# Fitting a minibinder to a BRCT domain

The chemical problem at this site was to cover a patch of aliphatic and aromatic side chains while satisfying the polar groups around it, including the backbone of a strand and of a nearby loop. The target was a BRCT domain-containing protein from Rozella allomycis, and the binder was a 66-residue miniprotein. All structures and outcomes described here were computed, and none was measured.

Target sequence: MARTAKFLVALCRGIPILNRKWLEDSAVMNSFQPYDSYYLKDSAAEKKYGFKLRESLKSANENLLFKNIVIYITEGVKPDANTLRTIIQAAGGRIVTELDANINSEEKLIIISCDDDQKIWHEINEMSGLPIHSAEFILTGVLRQKVEFENHILLNK

Starting binder: MIDEKIIEEMKEKMKEAMSEEDKKNFELYIDAEDPFSEEEKKMIEEGLKEALKKGVPPSLLKDKKN

Folding the sequences together gives this model.
């Protein structure tokens, strides 16, 4: 299973996701198949990333995962900031381009970076006093529908 | 890959047959790293066009809860 923007956005919106087999079987049979037998299930991915797709979709339908979460992303992060922005926004969060952006008292700032951007980590830590997370905070967090403040850490505060 | 117009027609037709509780939009997951071959693409598109001509079977017209 690839964690594409399209898949993660659909998950964030609580939209049911079907396996491509629905198309395959409908084509082979020359007839519409009952779609409720084709909900995507990927036991290997669920085990690998520690989530249940059905439970995550239910949670996303009831809550906005990144409500009141403000995310700053360093330049070298993969997938790129535009891809992550579509996922973050679908989950109700917002991106800022500056560490000193206005953040109200209900919001929490999360810093996403990568090993390729290590050069700026000391400066970020001095400015913010916050830990630095990998992109897994977003990607795995969306799969699990959890804001994992103490996980996916590249640098503790 | 598969013509997206055909896919959208399939999705829209299926939604017409769904219960009010299931009438939400839905998505198809197709892994970009496991694409349909050109032979599969042709077969699938032709078979889906036939399914669209027939419409949703009456046996699928029901109210369903999760």
């Amino acid at each position: 299973m690839a964690r594409t923007a399209k898949f993660l956005v659909a998950l964030c919106r609580g939209i049911p996701i079907l396996n491509r087999k629905w198309l395959e079987d409908s084509a082979v049979m020359n007839s519409f198949q009952p779609y409720d037998s084709y909900y995507l299930k990927d036991s290997a991915a669920e085990k690998k990333y520690g989530f249940k797709l059905r439970e995550s979709l239910k949670s996303a339908n009831e809550n906005l995962l990144f409500k009141n979460i403000v995310i700053y992303i360093t330049e070298g992060v993969k997938p790129d900031a535009n891809t992550l922005r579509t996922i973050i926004q679908a989950a109700g969060g917002r991106i800022v381009t500056e560490l000193d952006a206005n953040i109200n008292s209900e919001e929490k700032l999360i810093i996403i970076s990568c090993d390729d951007d290590q050069k700026i980590w000391h400066e970020i830590n001095e400015m913010s006093g916050l830990p630095i997370h990998s992109a897994e905070f977003i990607l795995t967090g969306v799969l699990r529908q959890k804001v994992e403040f103490e996980n996916h850490i590249l640098l503790n505060k | 890959m598969i013509d997206e117009k055909i896919i959208e027609e399939m999705k829209e037709k299926m939604k017409e047959a769904m219960s009010e509780e299931d009438k939400k939009n839905f998505e198809l997951y197709i892994d970009a790293e496991d694409p349909f071959s050109e032979e599969e693409k042709k077969m699938i598109e032709e078979g889906l066009k036939e399914a669209l001509k027939k419409g949703v079977p009456p046996s699928l017209l029901k109210d369903k809860k999760n």

In the starting model, the binder's strand paired with the target backbone at Leu18. Its first helix lay against target Trp22, Leu23 and Phe32, and its third helix ran past target Ser26 and Ala27 to the loop bearing Asn30 and Phe32. Each variant was made from, and compared with, the best design so far, the incumbent.

## The strand region and the third helix

Following Phe26Ile + Asp31Gly, the complex showed impaired predicted binding. Binder Phe26 had made no persistent contact, and Asp31 had only grazed target Met1. The variant could not be placed reliably. Glycine may have loosened the binder's strand, but the old contacts explained little.

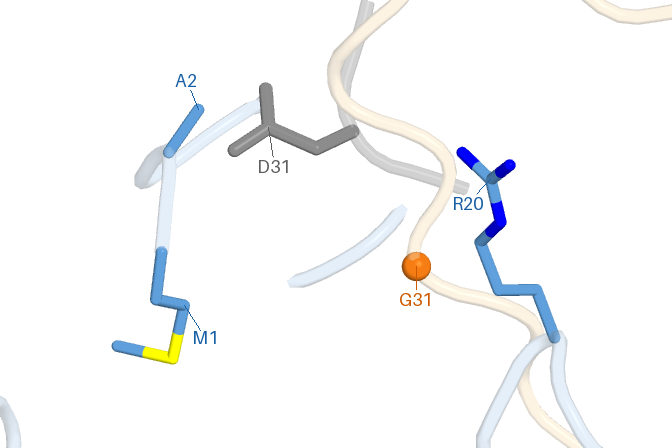
Asp31Gly laid onto the earlier pose near target Met1, Ala2 and Arg20, with the old side chain gray, the new residue orange and target residues blue. Here and below, any dashes link polar atoms that lie close in one sampled model; a bond that most other predictions lack is treated as absent in the text.

For Gly47Leu + Lys64Glu, the computed verdict was strongly destabilizing for binding. Binder Gly47 had sat lightly against target Ser26, Ala27 and Asn30, whereas Lys64 had no regular partner. No dependable pose emerged. Leucine plausibly crowded the helix's approach, although the charge reversal could also have contributed.

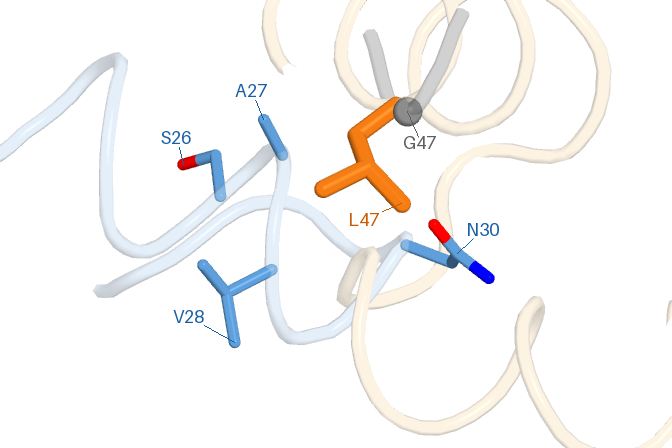
Gly47Leu laid onto the earlier pose beside target Ser26, Ala27 and Asn30.

As a variant of the incumbent, Leu28Lys was predicted to be a far weaker binder. The leucine had rested on target Leu18 and Trp22, and with lysine the binding mode became uncertain. The likely cost was putting a charged amine against a nonpolar surface.

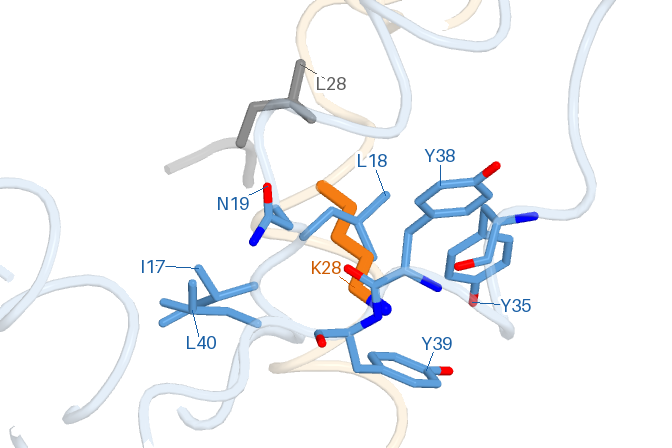
Leu28Lys laid onto the earlier pose near target Ile17, Leu18 and Tyr35.

Following Leu28Phe, the modelled complex showed improved binding. The ring retained target Leu18 and Trp22 and also reached Pro16 and Tyr35. Nearby, binder Phe26 met target Tyr35, and binder Ile30 met target Leu18. A broader, flat hydrophobe apparently filled this patch better, and the variant became the incumbent.

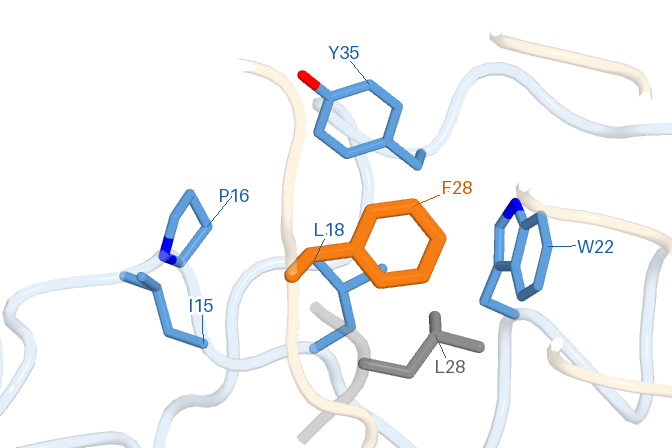
Leu28Phe among target Pro16, Leu18, Trp22 and Tyr35, with the old binder laid onto the new pose.

The prediction for Asp34Met + Leu48Glu was a large destabilization of binding. Binder Asp34 had hydrogen-bonded through its backbone to target Arg20, and binder Leu48 had covered target Leu23, Ser26 and Ala27. The variant had no convincing pose. Burying a carboxylate at position 48 seemed the likelier cause, though neither change was tested alone.

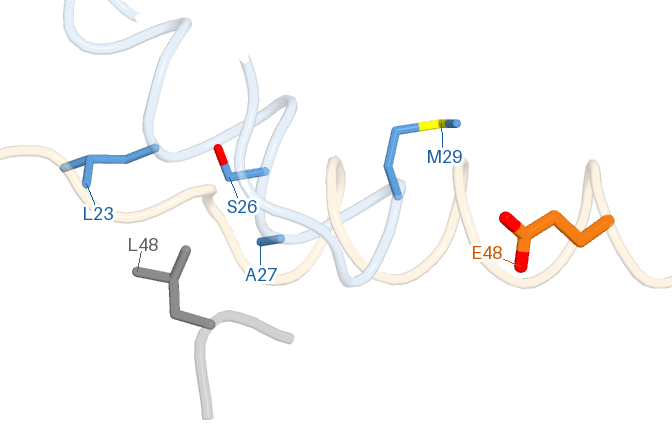
Leu48Glu laid onto the earlier pose against target Leu23, Ser26 and Ala27.

## The target's Asn30 loop and strand edge

Lys54Ser + Pro57Gln gave a weaker predicted binder than the incumbent. Binder Lys54 had leaned on target Asn30 and hydrogen-bonded to its backbone, whereas serine, probably too short, only brushed it. Binder Gln57 kept proline's glancing contact with target Ser31 but not with Phe32, and packing thinned elsewhere, including that of binder Leu48 on target Leu23.

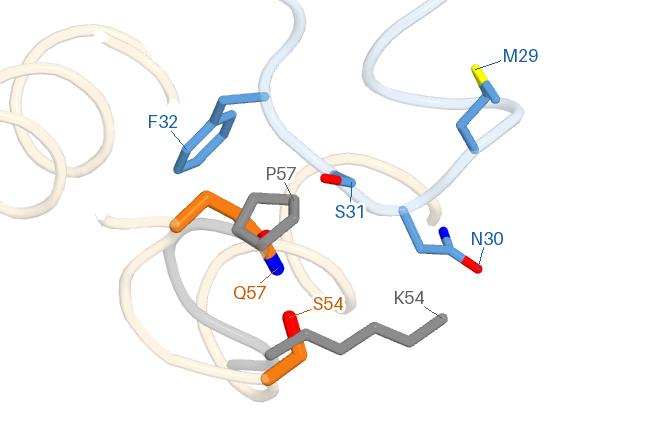
Lys54Ser + Pro57Gln beside target Asn30, Ser31 and Phe32.

After Phe28Leu + Tyr29Lys, modelled binding was impaired. Binder Leu28 held only target Leu18. Binder Lys29 kept target Ile17 and the backbone bond to Leu18, but lost tyrosine's packing against Lys6, Phe7 and Ala10 and the backbone bond to Pro16. Since the reversion undid an earlier gain, lysine's share of the cost was unclear.

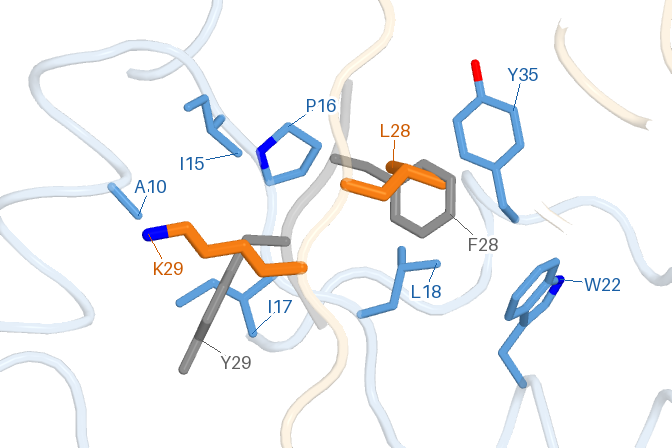
Phe28Leu + Tyr29Lys with target Ala10, Pro16, Ile17, Leu18 and Trp22.

For Tyr29Phe + Ala51Ile, the computed verdict was destabilizing. Binder Phe29 preserved tyrosine's contacts and added target Ile15, while binder Ile51 added target Ser26 and Phe32 to alanine's Asn30 and Ser31. However, binder Ile7 left target Leu23, and binder Met10 moved there from target Trp22 and Phe32. Bulk at position 51 may have shifted the helices, but the missing hydroxyl could not be excluded.

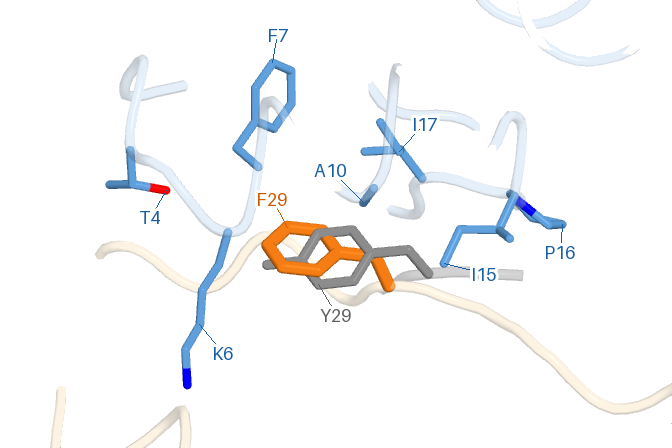
Tyr29Phe among target Lys6, Phe7, Ala10, Ile15 and Ile17.

Relative to the incumbent, Gly47Lys + Leu60Met was expected to bind more weakly. Binder position 47 traded its backbone hydrogen bond to target Asn30 for packing against Ala27. Binder Leu60 had covered target Phe32, Gln33 and Pro34, whereas methionine merely skimmed Phe32. Binder Glu50 and Ala51 also left target Asn30, suggesting a looser hold on the whole loop.

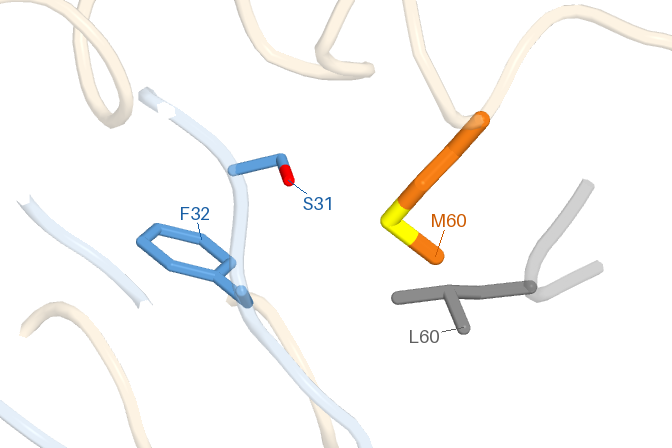
Leu60Met near target Ser31 and Phe32, with the old binder laid onto the new pose.

## The first helix and the paired strand

Following Met14Pro, predicted binding was about unchanged. Methionine had touched target Trp22, Phe32 and Tyr35, and proline made no lasting contact. Binder Phe26 moved from target Tyr35 onto Trp22 and Phe32, perhaps compensating for a residue that usually disturbs helices. The change was not carried forward.

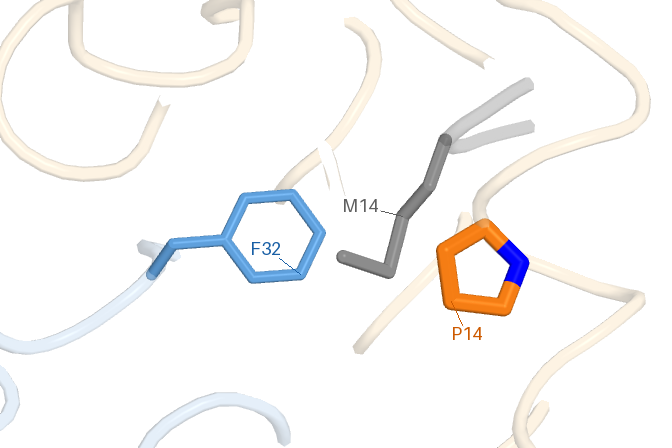
Met14Pro near target Phe32, with the old binder laid onto the new pose.

Tyr29His was computed to be roughly neutral for binding. Histidine lost target Phe7 but kept Lys6, Ala10 and Ile17, along with the backbone bonds to Pro16 and Leu18. A smaller ring seemed sufficient here, and the incumbent retained tyrosine.

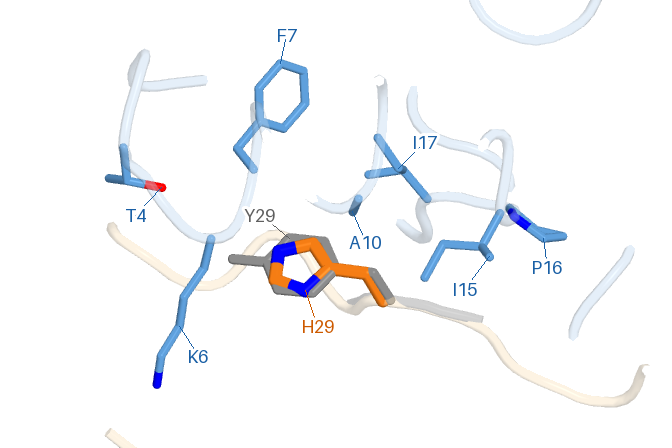
Tyr29His among target Lys6, Phe7, Ala10, Pro16 and Ile17.

## The polar rim and target Phe32

As a variant of the incumbent, Phe36Tyr + Lys54Asn was a far stronger predicted binder. Binder Tyr36 still lay against target Arg20 and Glu24 and now hydrogen-bonded to Glu24, whose carboxylate suited a phenolic hydroxyl. Binder Asn54 kept the bond to the target's Asn30 backbone with a shorter, less flexible side chain. Elsewhere, binder Glu33 gained a hydrogen bond to target Thr4. The contributions could not be separated, and both changes were carried forward.

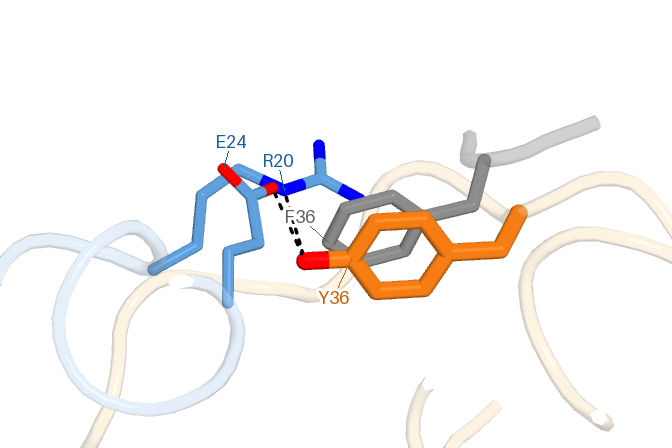
Phe36Tyr beside target Arg20 and Glu24.

With Leu52Ala + Val56Ile, the complex showed improved modelled binding. Both positions still contacted target Phe32, so redistributing bulk around that ring may have eased the fit. Binder Glu4 gained target Thr4 and Lys6, and binder Phe26 gained target Trp22, while binder Ile7 and Met10 lost hydrophobic contacts. These exchanges offered no single explanation, but the pair joined the incumbent.

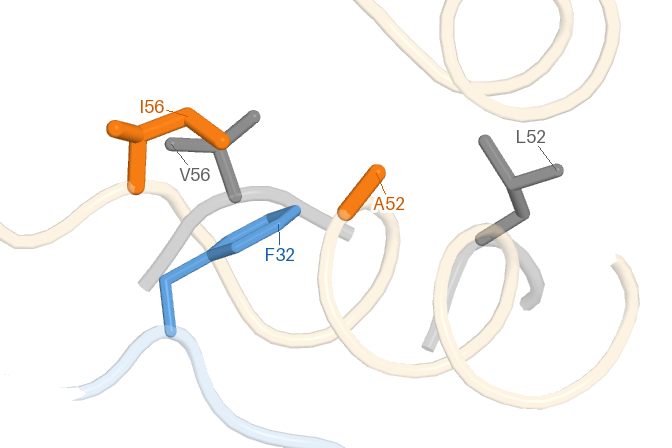
Leu52Ala + Val56Ile around target Phe32, with the old binder laid onto the new pose.

## The Trp22 patch and adjoining target loop

For Phe28Val + Leu60His, the predicted verdict was strongly destabilizing. Binder Phe28 by then lay on target Leu18, Trp22 and Leu23, whereas valine touched Pro16, Leu18 and Tyr35. Binder position 60 abandoned target Phe32 and Tyr35 to pack against and hydrogen-bond with Tyr39. The new contacts apparently did not repay the lost hydrophobic cover.

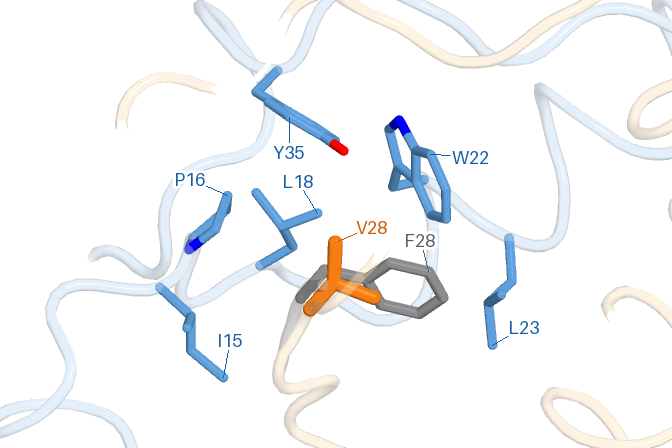
Phe28Val among target Pro16, Leu18, Trp22, Leu23 and Tyr35.

Ala51Val + Asn54Leu was modelled as a far weaker binder than the incumbent. Valine met the same target residues as alanine, but leucine's side chain could not hydrogen-bond to the target's Asn30 backbone. The bonds from binder Gly47 to target Asn30, binder Tyr36 to target Glu24 and binder Glu4 to target Thr4 also disappeared. New bonds to target Arg20 suggested that the binder had shifted.

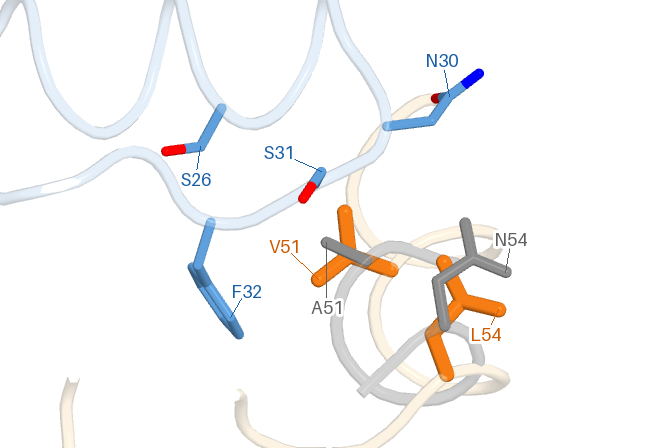
Ala51Val + Asn54Leu beside target Ser26, Asn30, Ser31 and Phe32.

Following Phe28Trp + Ile30Arg, predicted binding was severely impaired. Both original residues had contacted target Leu18, Trp22 and Leu23, and binder Ile30 had also touched target Arg20. No trustworthy pose remained. The indole may have been too large, or the new arginine ill suited to a nonpolar patch beside another positive charge.

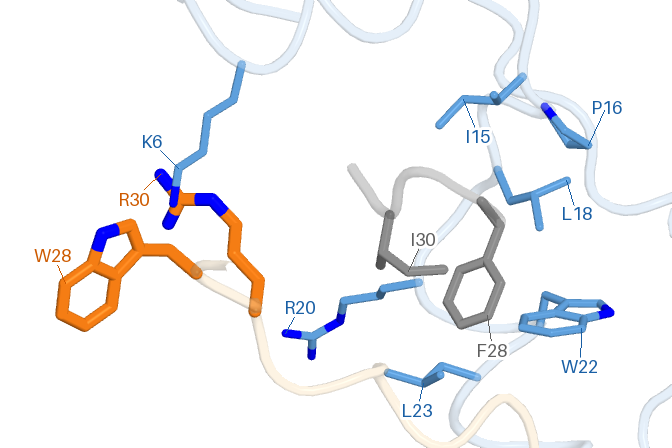
Phe28Trp + Ile30Arg laid onto the earlier pose near target Leu18, Arg20, Trp22 and Leu23.

## The whole interface

The best design carried Leu28Phe + Phe36Tyr + Leu52Ala + Lys54Asn + Val56Ile. It was predicted to bind far better than the start, with a confidently modelled interface.

Final binder: MIDEKIIEEMKEKMKEAMSEEDKKNFEFYIDAEDPYSEEEKKMIEEGLKEAAKNGIPPSLLKDKKN

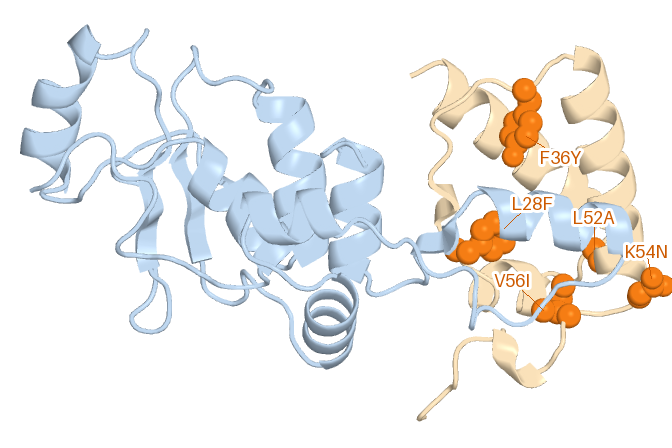
The final complex, with the target pale blue, the binder pale orange and side chains differing from the start as orange spheres.

The predictions favored a hydrophobic centre, with binder Phe28 and Ile30 over target Leu18, Trp22 and Leu23, and binder Leu48 against the target helix. Phenylalanine at 28 was the only gain traced to a single change. Alongside, binder positions 29 and 31 paired with the target backbone, and either tyrosine or histidine served at 29. Around target Phe32, the preferred binder residues were nonpolar: Ala52, Ile56 and Leu60. At the rim they were hydrogen-bond donors, with binder Tyr36 facing target Glu24 and binder Asn54 facing the target's Asn30 backbone.

The models disfavored lysine at binder position 28. Less certainly, because the changes came in pairs, they also argued against valine or tryptophan there, charge at 30 or 48, anything larger than Gly47 or Ala51, and a side chain at 54 unable to hydrogen-bond to the target loop.